# Designing a minibinder for a Maribacter cupin

The target is a cupin type-2 domain-containing protein from Maribacter.

Target sequence: MEVLNKPELMHLQIGDSMKILQVAGSAGMRIPHHYCSHEAVIVVNEGLAVLTMPDSEQLLGAGDSFVIPAKKEHTLKIKKDFKALAIMAVDSEINFI

Starting binder sequence: SEEDELKVGLVYSAFSSAKGLSPDKQQLIITEFLKYGKFFKRRVGSEKYEELRRAADRFAASKSPADREEMMKVLEEIIELLQ

All structures and binding effects described here are computed predictions, not measurements.

## The middle of helix 1 and the following loop

Does A14E strengthen the binder's hold on the target? No, predicted binding gets weaker, and the starting design remains the parent sequence. Binder A14, in helix 1, shares a backbone hydrogen bond with target L9. With glutamate there, no reliable bound arrangement emerges, perhaps because a long, charged side chain fits poorly so close to the target's strand.

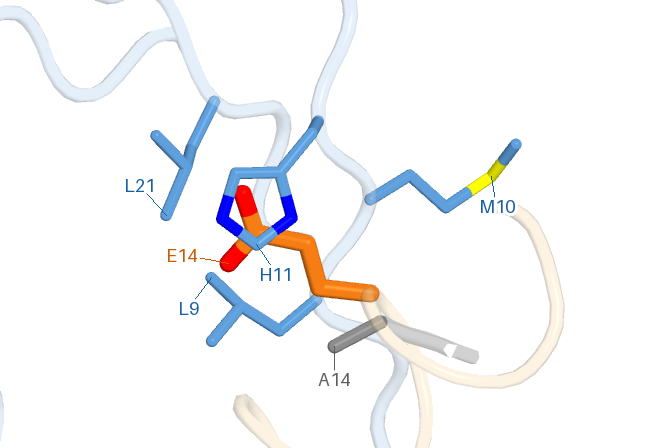
A14E is overlaid on the parent's pose near target L9, M10, H11 and L21, with the old side chain gray, the new one orange and target residues blue. In every panel, a dashed line is a polar contact in that particular model; the text follows the consensus of the predictions, so the two can differ.

True or false: compared with the parent sequence, L21F + E76D changes binding very little? False; predicted binding improves, and both mutations carry forward. In the binder's loop, L21 reaches only target I14, whereas F21 lies across H11, L12, Q13 and I14. Binder position 76, in helix 5, has no lasting target contact either way. The broad aromatic ring is the likelier contributor, though it is not tested alone.

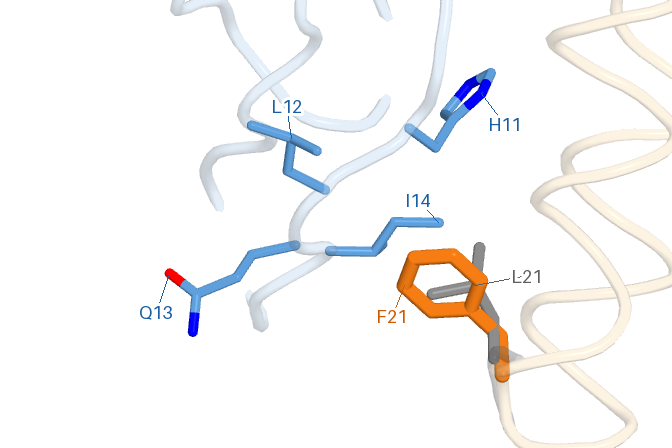
L21F is shown with target H11, L12, Q13 and I14.

## Helix 2 and the start of helix 1

Would you keep the E32Q design or drop it? Keep it; predicted binding improves greatly, making this the parent sequence. Binder E32, in helix 2, forms a salt bridge with target K19 and a hydrogen bond with H11. Q32 hydrogen-bonds to target K19 and the backbone of V90 and S92, and rests against E93. A neutral amide probably suits this site because it can donate hydrogen bonds and avoids repulsion from target D91 and E93.

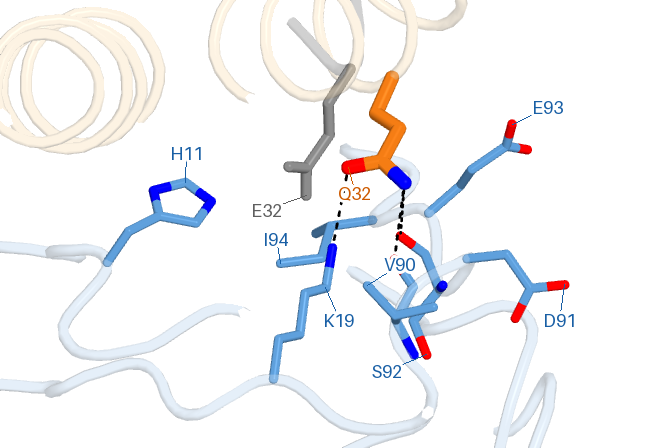
E32Q is shown with target H11, K19 and V90 through I94.

How would you characterise the impact of E5M + L10E on the bound state? The modelled complex is strongly destabilised, with no dependable placement of the binder. In the parent sequence, binder E5 pairs with target K6, while L10 nestles among target P7, E8, L9, I31, P32 and F96. Burying a charge in that mostly nonpolar patch is probably costly, but the lost salt bridge may matter too.

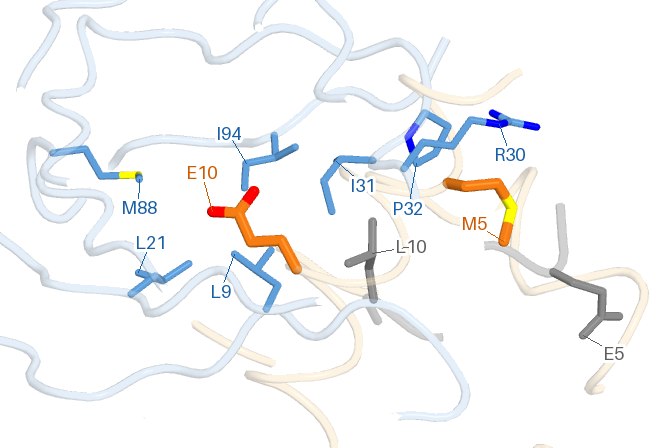
E5M + L10E is overlaid on the parent's pose near target L9, R30, I31 and P32.

Quick sanity check on Q32I: gain, loss, or wash? A large predicted loss. Isoleucine still touches target D91 and E93, but its hydrocarbon side chain cannot reproduce glutamine's hydrogen bonds to target K19, V90 and S92. Being uncharged is apparently not enough at this position; the polar amide seems to matter.

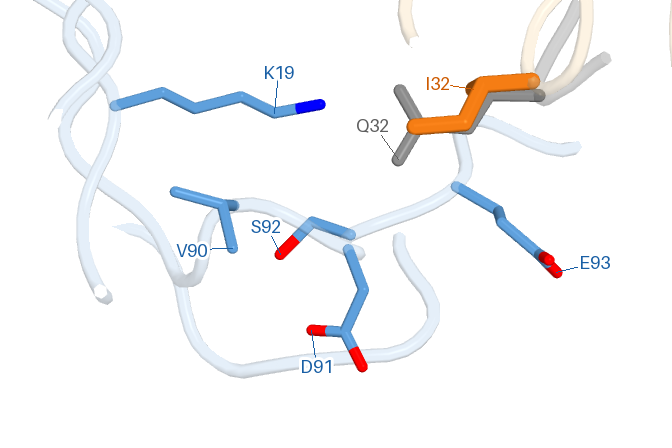
Q32I is shown with target K19 and V90 through E93.

How is the thermodynamic favourability of binding affected by K7A + R43L + L75N? It is predicted to fall sharply. Binder K7 contacts target P32 and F96 and hydrogen-bonds to the I97 backbone; alanine retains only F96. R43L, in helix 3, removes a positive charge near target K6, which should be harmless electrostatically. Binder L75, in helix 5, has no steady target contact, but a polar replacement might unsettle the binder's fold.

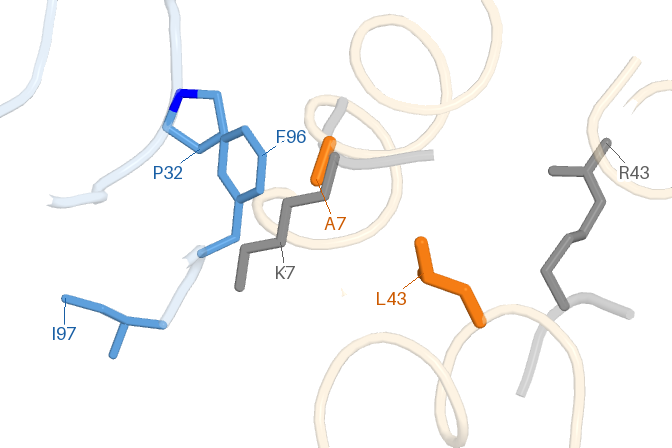
K7A + R43L is shown with target P32, F96 and I97.

Does K7A alone strengthen the binder's hold on the target? No, computed binding weakens. The contacts with target P32 and I97 vanish again, and new hydrogen bonds elsewhere apparently fail to compensate. The decline is smaller than with the triple mutation, suggesting that R43L, L75N or both add harm there.

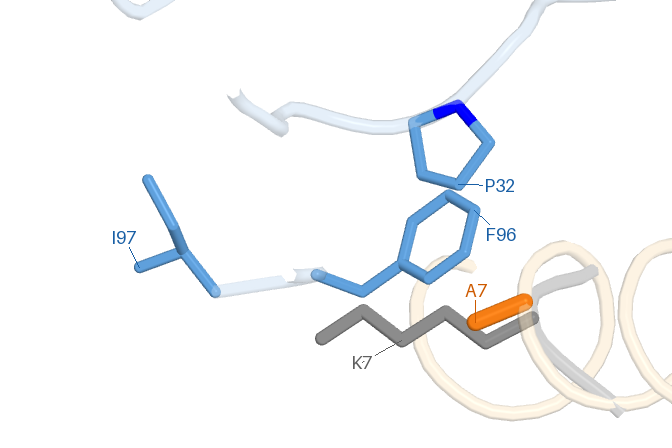
K7A is shown with target P32, F96 and I97.

## Around target H11 and the C-terminal strand

True or false: compared with the parent sequence, A18I + Y36Q + G37P changes binding very little? False; modelled binding improves, and all three mutations join the parent sequence. Binder I18, in helix 1, gains a contact with target H11. In a binder loop, Y36 lies against target E93, I94 and N95, whereas Q36 hydrogen-bonds to the backbone of I94 and F96. Binder position 37, in helix 3, stays off the target, though proline could stiffen the chain. The individual contributions cannot be separated.

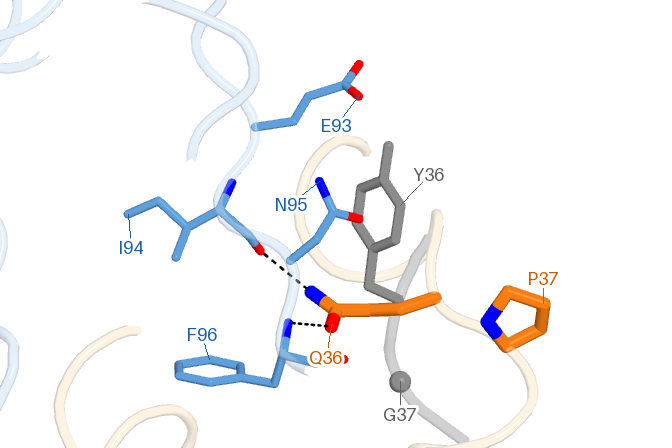
Y36Q + G37P is shown with target E93, I94, N95 and F96.

Would you keep the S17H + Q32A design or drop it? Drop it; predicted binding suffers badly, and no convincing complex forms. Binder S17, in helix 1, touches target M10 and hydrogen-bonds to both the backbone and side chain of H11. Histidine may be too bulky for that spot, while alanine cannot supply the bonds from binder Q32 to target K19 and V90.

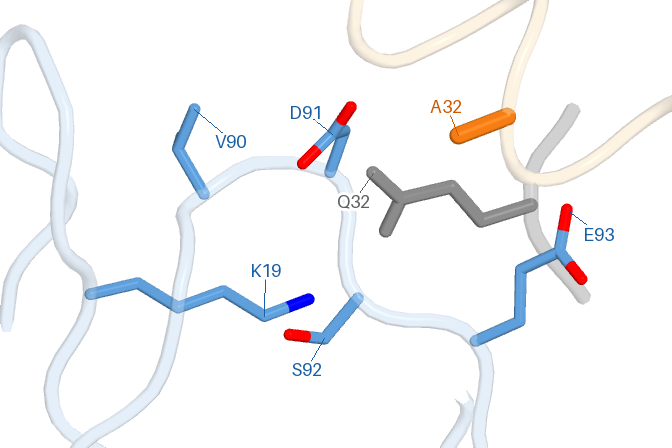
Q32A is shown with target K19 and V90 through E93.

## Helix 1 against target P32 and F96

How would you characterise the impact of L6M + L10G on the bound state? It is heavily destabilised in the prediction, leaving the binder's position uncertain. Binder L6 normally covers target P7, R30 and P32, beside the patch filled by binder L10. Glycine offers no side chain for that patch and tends to weaken helices. Both designs that replace L10 fare very poorly, suggesting that it is an anchor, although each carries another mutation.

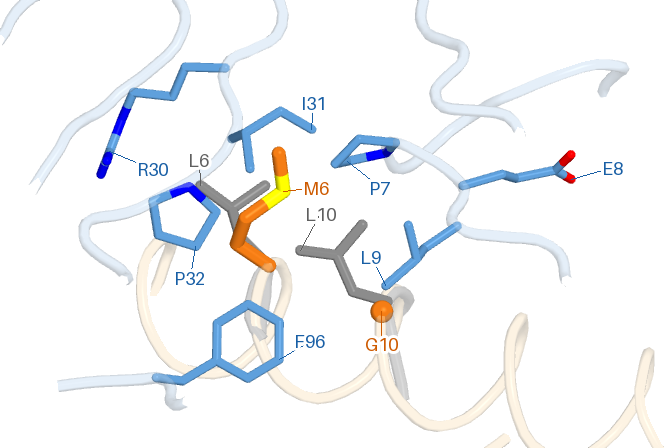
L6M + L10G is overlaid on the parent's pose near target P7 through L9, R30 through P32, and F96.

Quick sanity check on K7A + V8A: gain, loss, or wash? A predicted gain, and both mutations carry forward. Binder A7 again keeps only target F96, while A8 gives up valine's glancing contact with target K6. Elsewhere, binder E3 gains a hydrogen bond to target H33, and binder A14 settles against target L9. The local contacts do not explain the gain. Alanine may favour the helix, but the parent sequence has changed since K7A was tried alone, so V8A cannot simply take the credit.

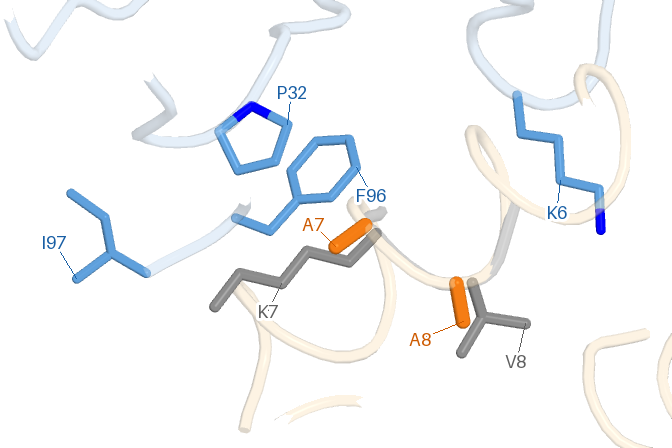
K7A + V8A is shown with target K6, P32, F96 and I97.

## Along the target strand from E8 to I14

How is the thermodynamic favourability of binding affected by S13A + I29L? It is computed to go down. Binder S13, in helix 1, leans on target E8 and hydrogen-bonds to the L9 backbone; alanine lacks the hydroxyl and only grazes the strand. In helix 2, binder L29 preserves isoleucine's contacts with target H11 and I14, so the lost hydrogen bond is the more plausible cause.

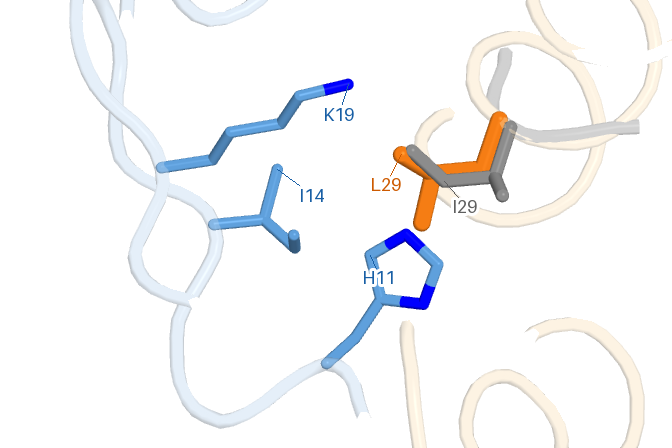
I29L is shown with target H11, I14 and K19.

Does S17M strengthen the binder's hold on the target? No, binding is expected to weaken. Methionine still touches target M10 but loses serine's hydrogen bonds to H11. Binder A14 and I18 also lose contact with target H11, suggesting that a small hydroxyl lets this stretch of helix sit close to the strand.

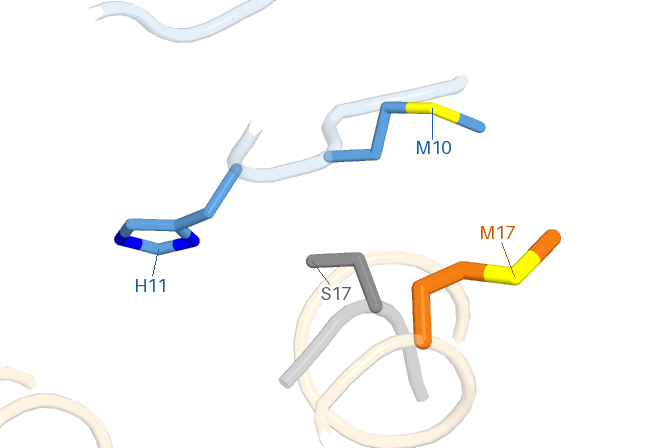
S17M is shown with target M10 and H11.

True or false: compared with the parent sequence, F21A + I29T + F33N changes binding very little? False; predicted binding deteriorates severely. Where binder F21 spans target H11 through I14, alanine merely brushes I14. Binder T29 keeps target H11 but loses I14, and binder N33 loses phenylalanine's faint contacts. Together, the mutations probably strip away too much hydrophobic surface.

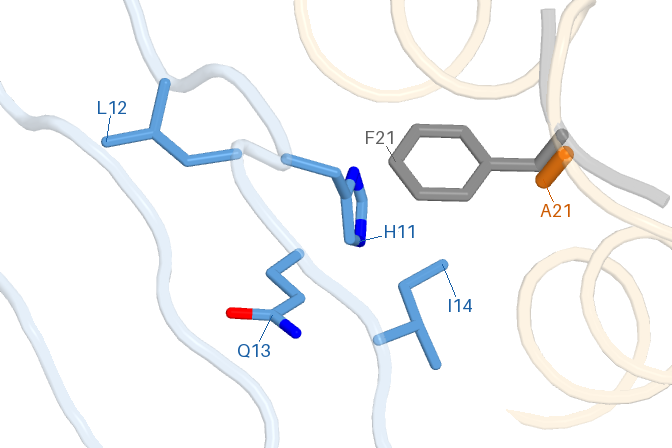
F21A is shown with target H11, L12, Q13 and I14.

## Helix 1 near target P7 and R30

Would you keep the G9W + A14Q design or drop it? Drop it; modelled binding suffers greatly. Binder G9 scarcely meets the target, whereas W9 contacts target K6 and hydrogen-bonds to the P7 backbone. Binder Q14 retains alanine's contacts with target L9 and H11. However, binder E2 loses its salt bridge to target R30, and binder E3 its hydrogen bonds to target H33. The added bulk may shift the helix.

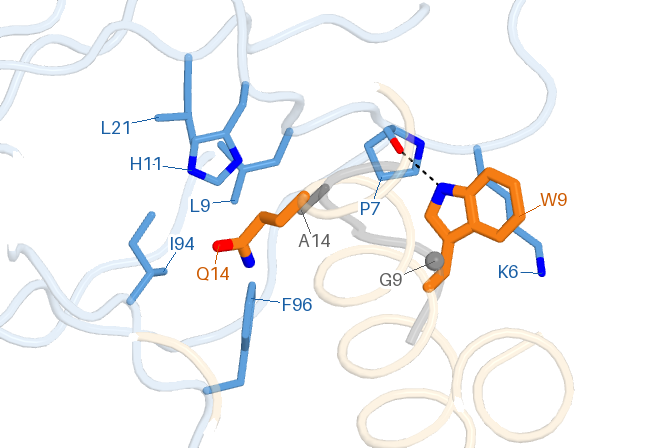
G9W + A14Q is shown with target K6, P7, L9, H11, L21, I94 and F96.

How would you characterise the impact of L6K + F21L on the bound state? It is predicted to be destabilised. Binder K6 keeps leucine's contacts with target R30 and P32 but brings a positive charge beside that arginine. Binder L21 once more reaches only target I14. Repulsion and reduced coverage could both contribute.

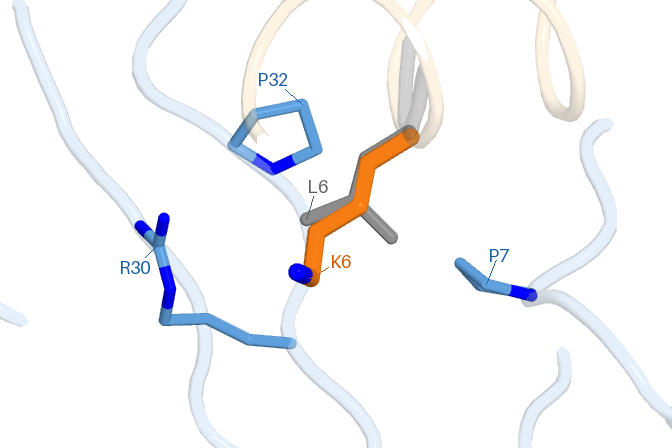
L6K is shown with target P7, R30 and P32.

## The whole interface

The best design carries K7A + V8A + A18I + L21F + E32Q + Y36Q + G37P + E76D and is predicted to bind far better than the starting design.

Final binder sequence: SEEDELAAGLVYSAFSSIKGFSPDKQQLIITQFLKQPKFFKRRVGSEKYEELRRAADRFAASKSPADREEMMKVLDEIIELLQ

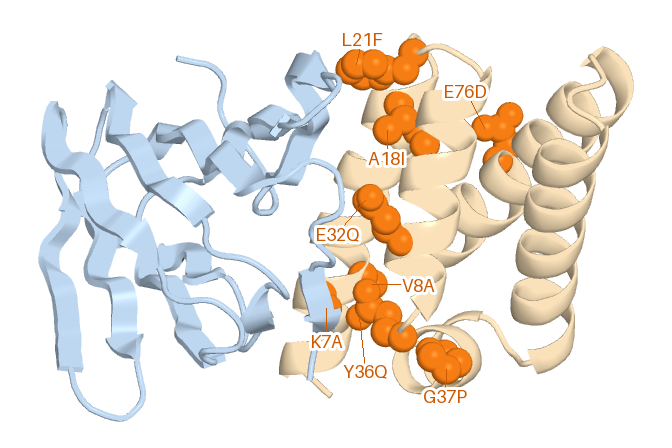
The final complex is shown with the target pale blue, the binder pale orange and side chains that differ from the start as orange spheres.

The predictions favour a binder that combines hydrophobic coverage with hydrogen bonds to the target's backbone. Binder L6 and L10 cover the region around target P32, while binder I18, I29 and the aromatic F21 cover target H11 through I14. Small hydroxyls at binder S13 and S17 bond to that same strand. Binder Q32, the most clearly supported choice, offers a neutral amide to target K19 and the nearby acidic loop, and binder Q36 reaches the backbone of target I94 and F96. At the edges, binder E2 and E3 pair with target R30, and binder K35 with target E93.

The predictions disfavour charge or glycine at binder position 10, bulk at 9, 14 or 17, an acidic or nonpolar residue at 32, a smaller side chain at 21, and positive charge beside target R30. Several of these lessons rest on combined mutations and remain tentative.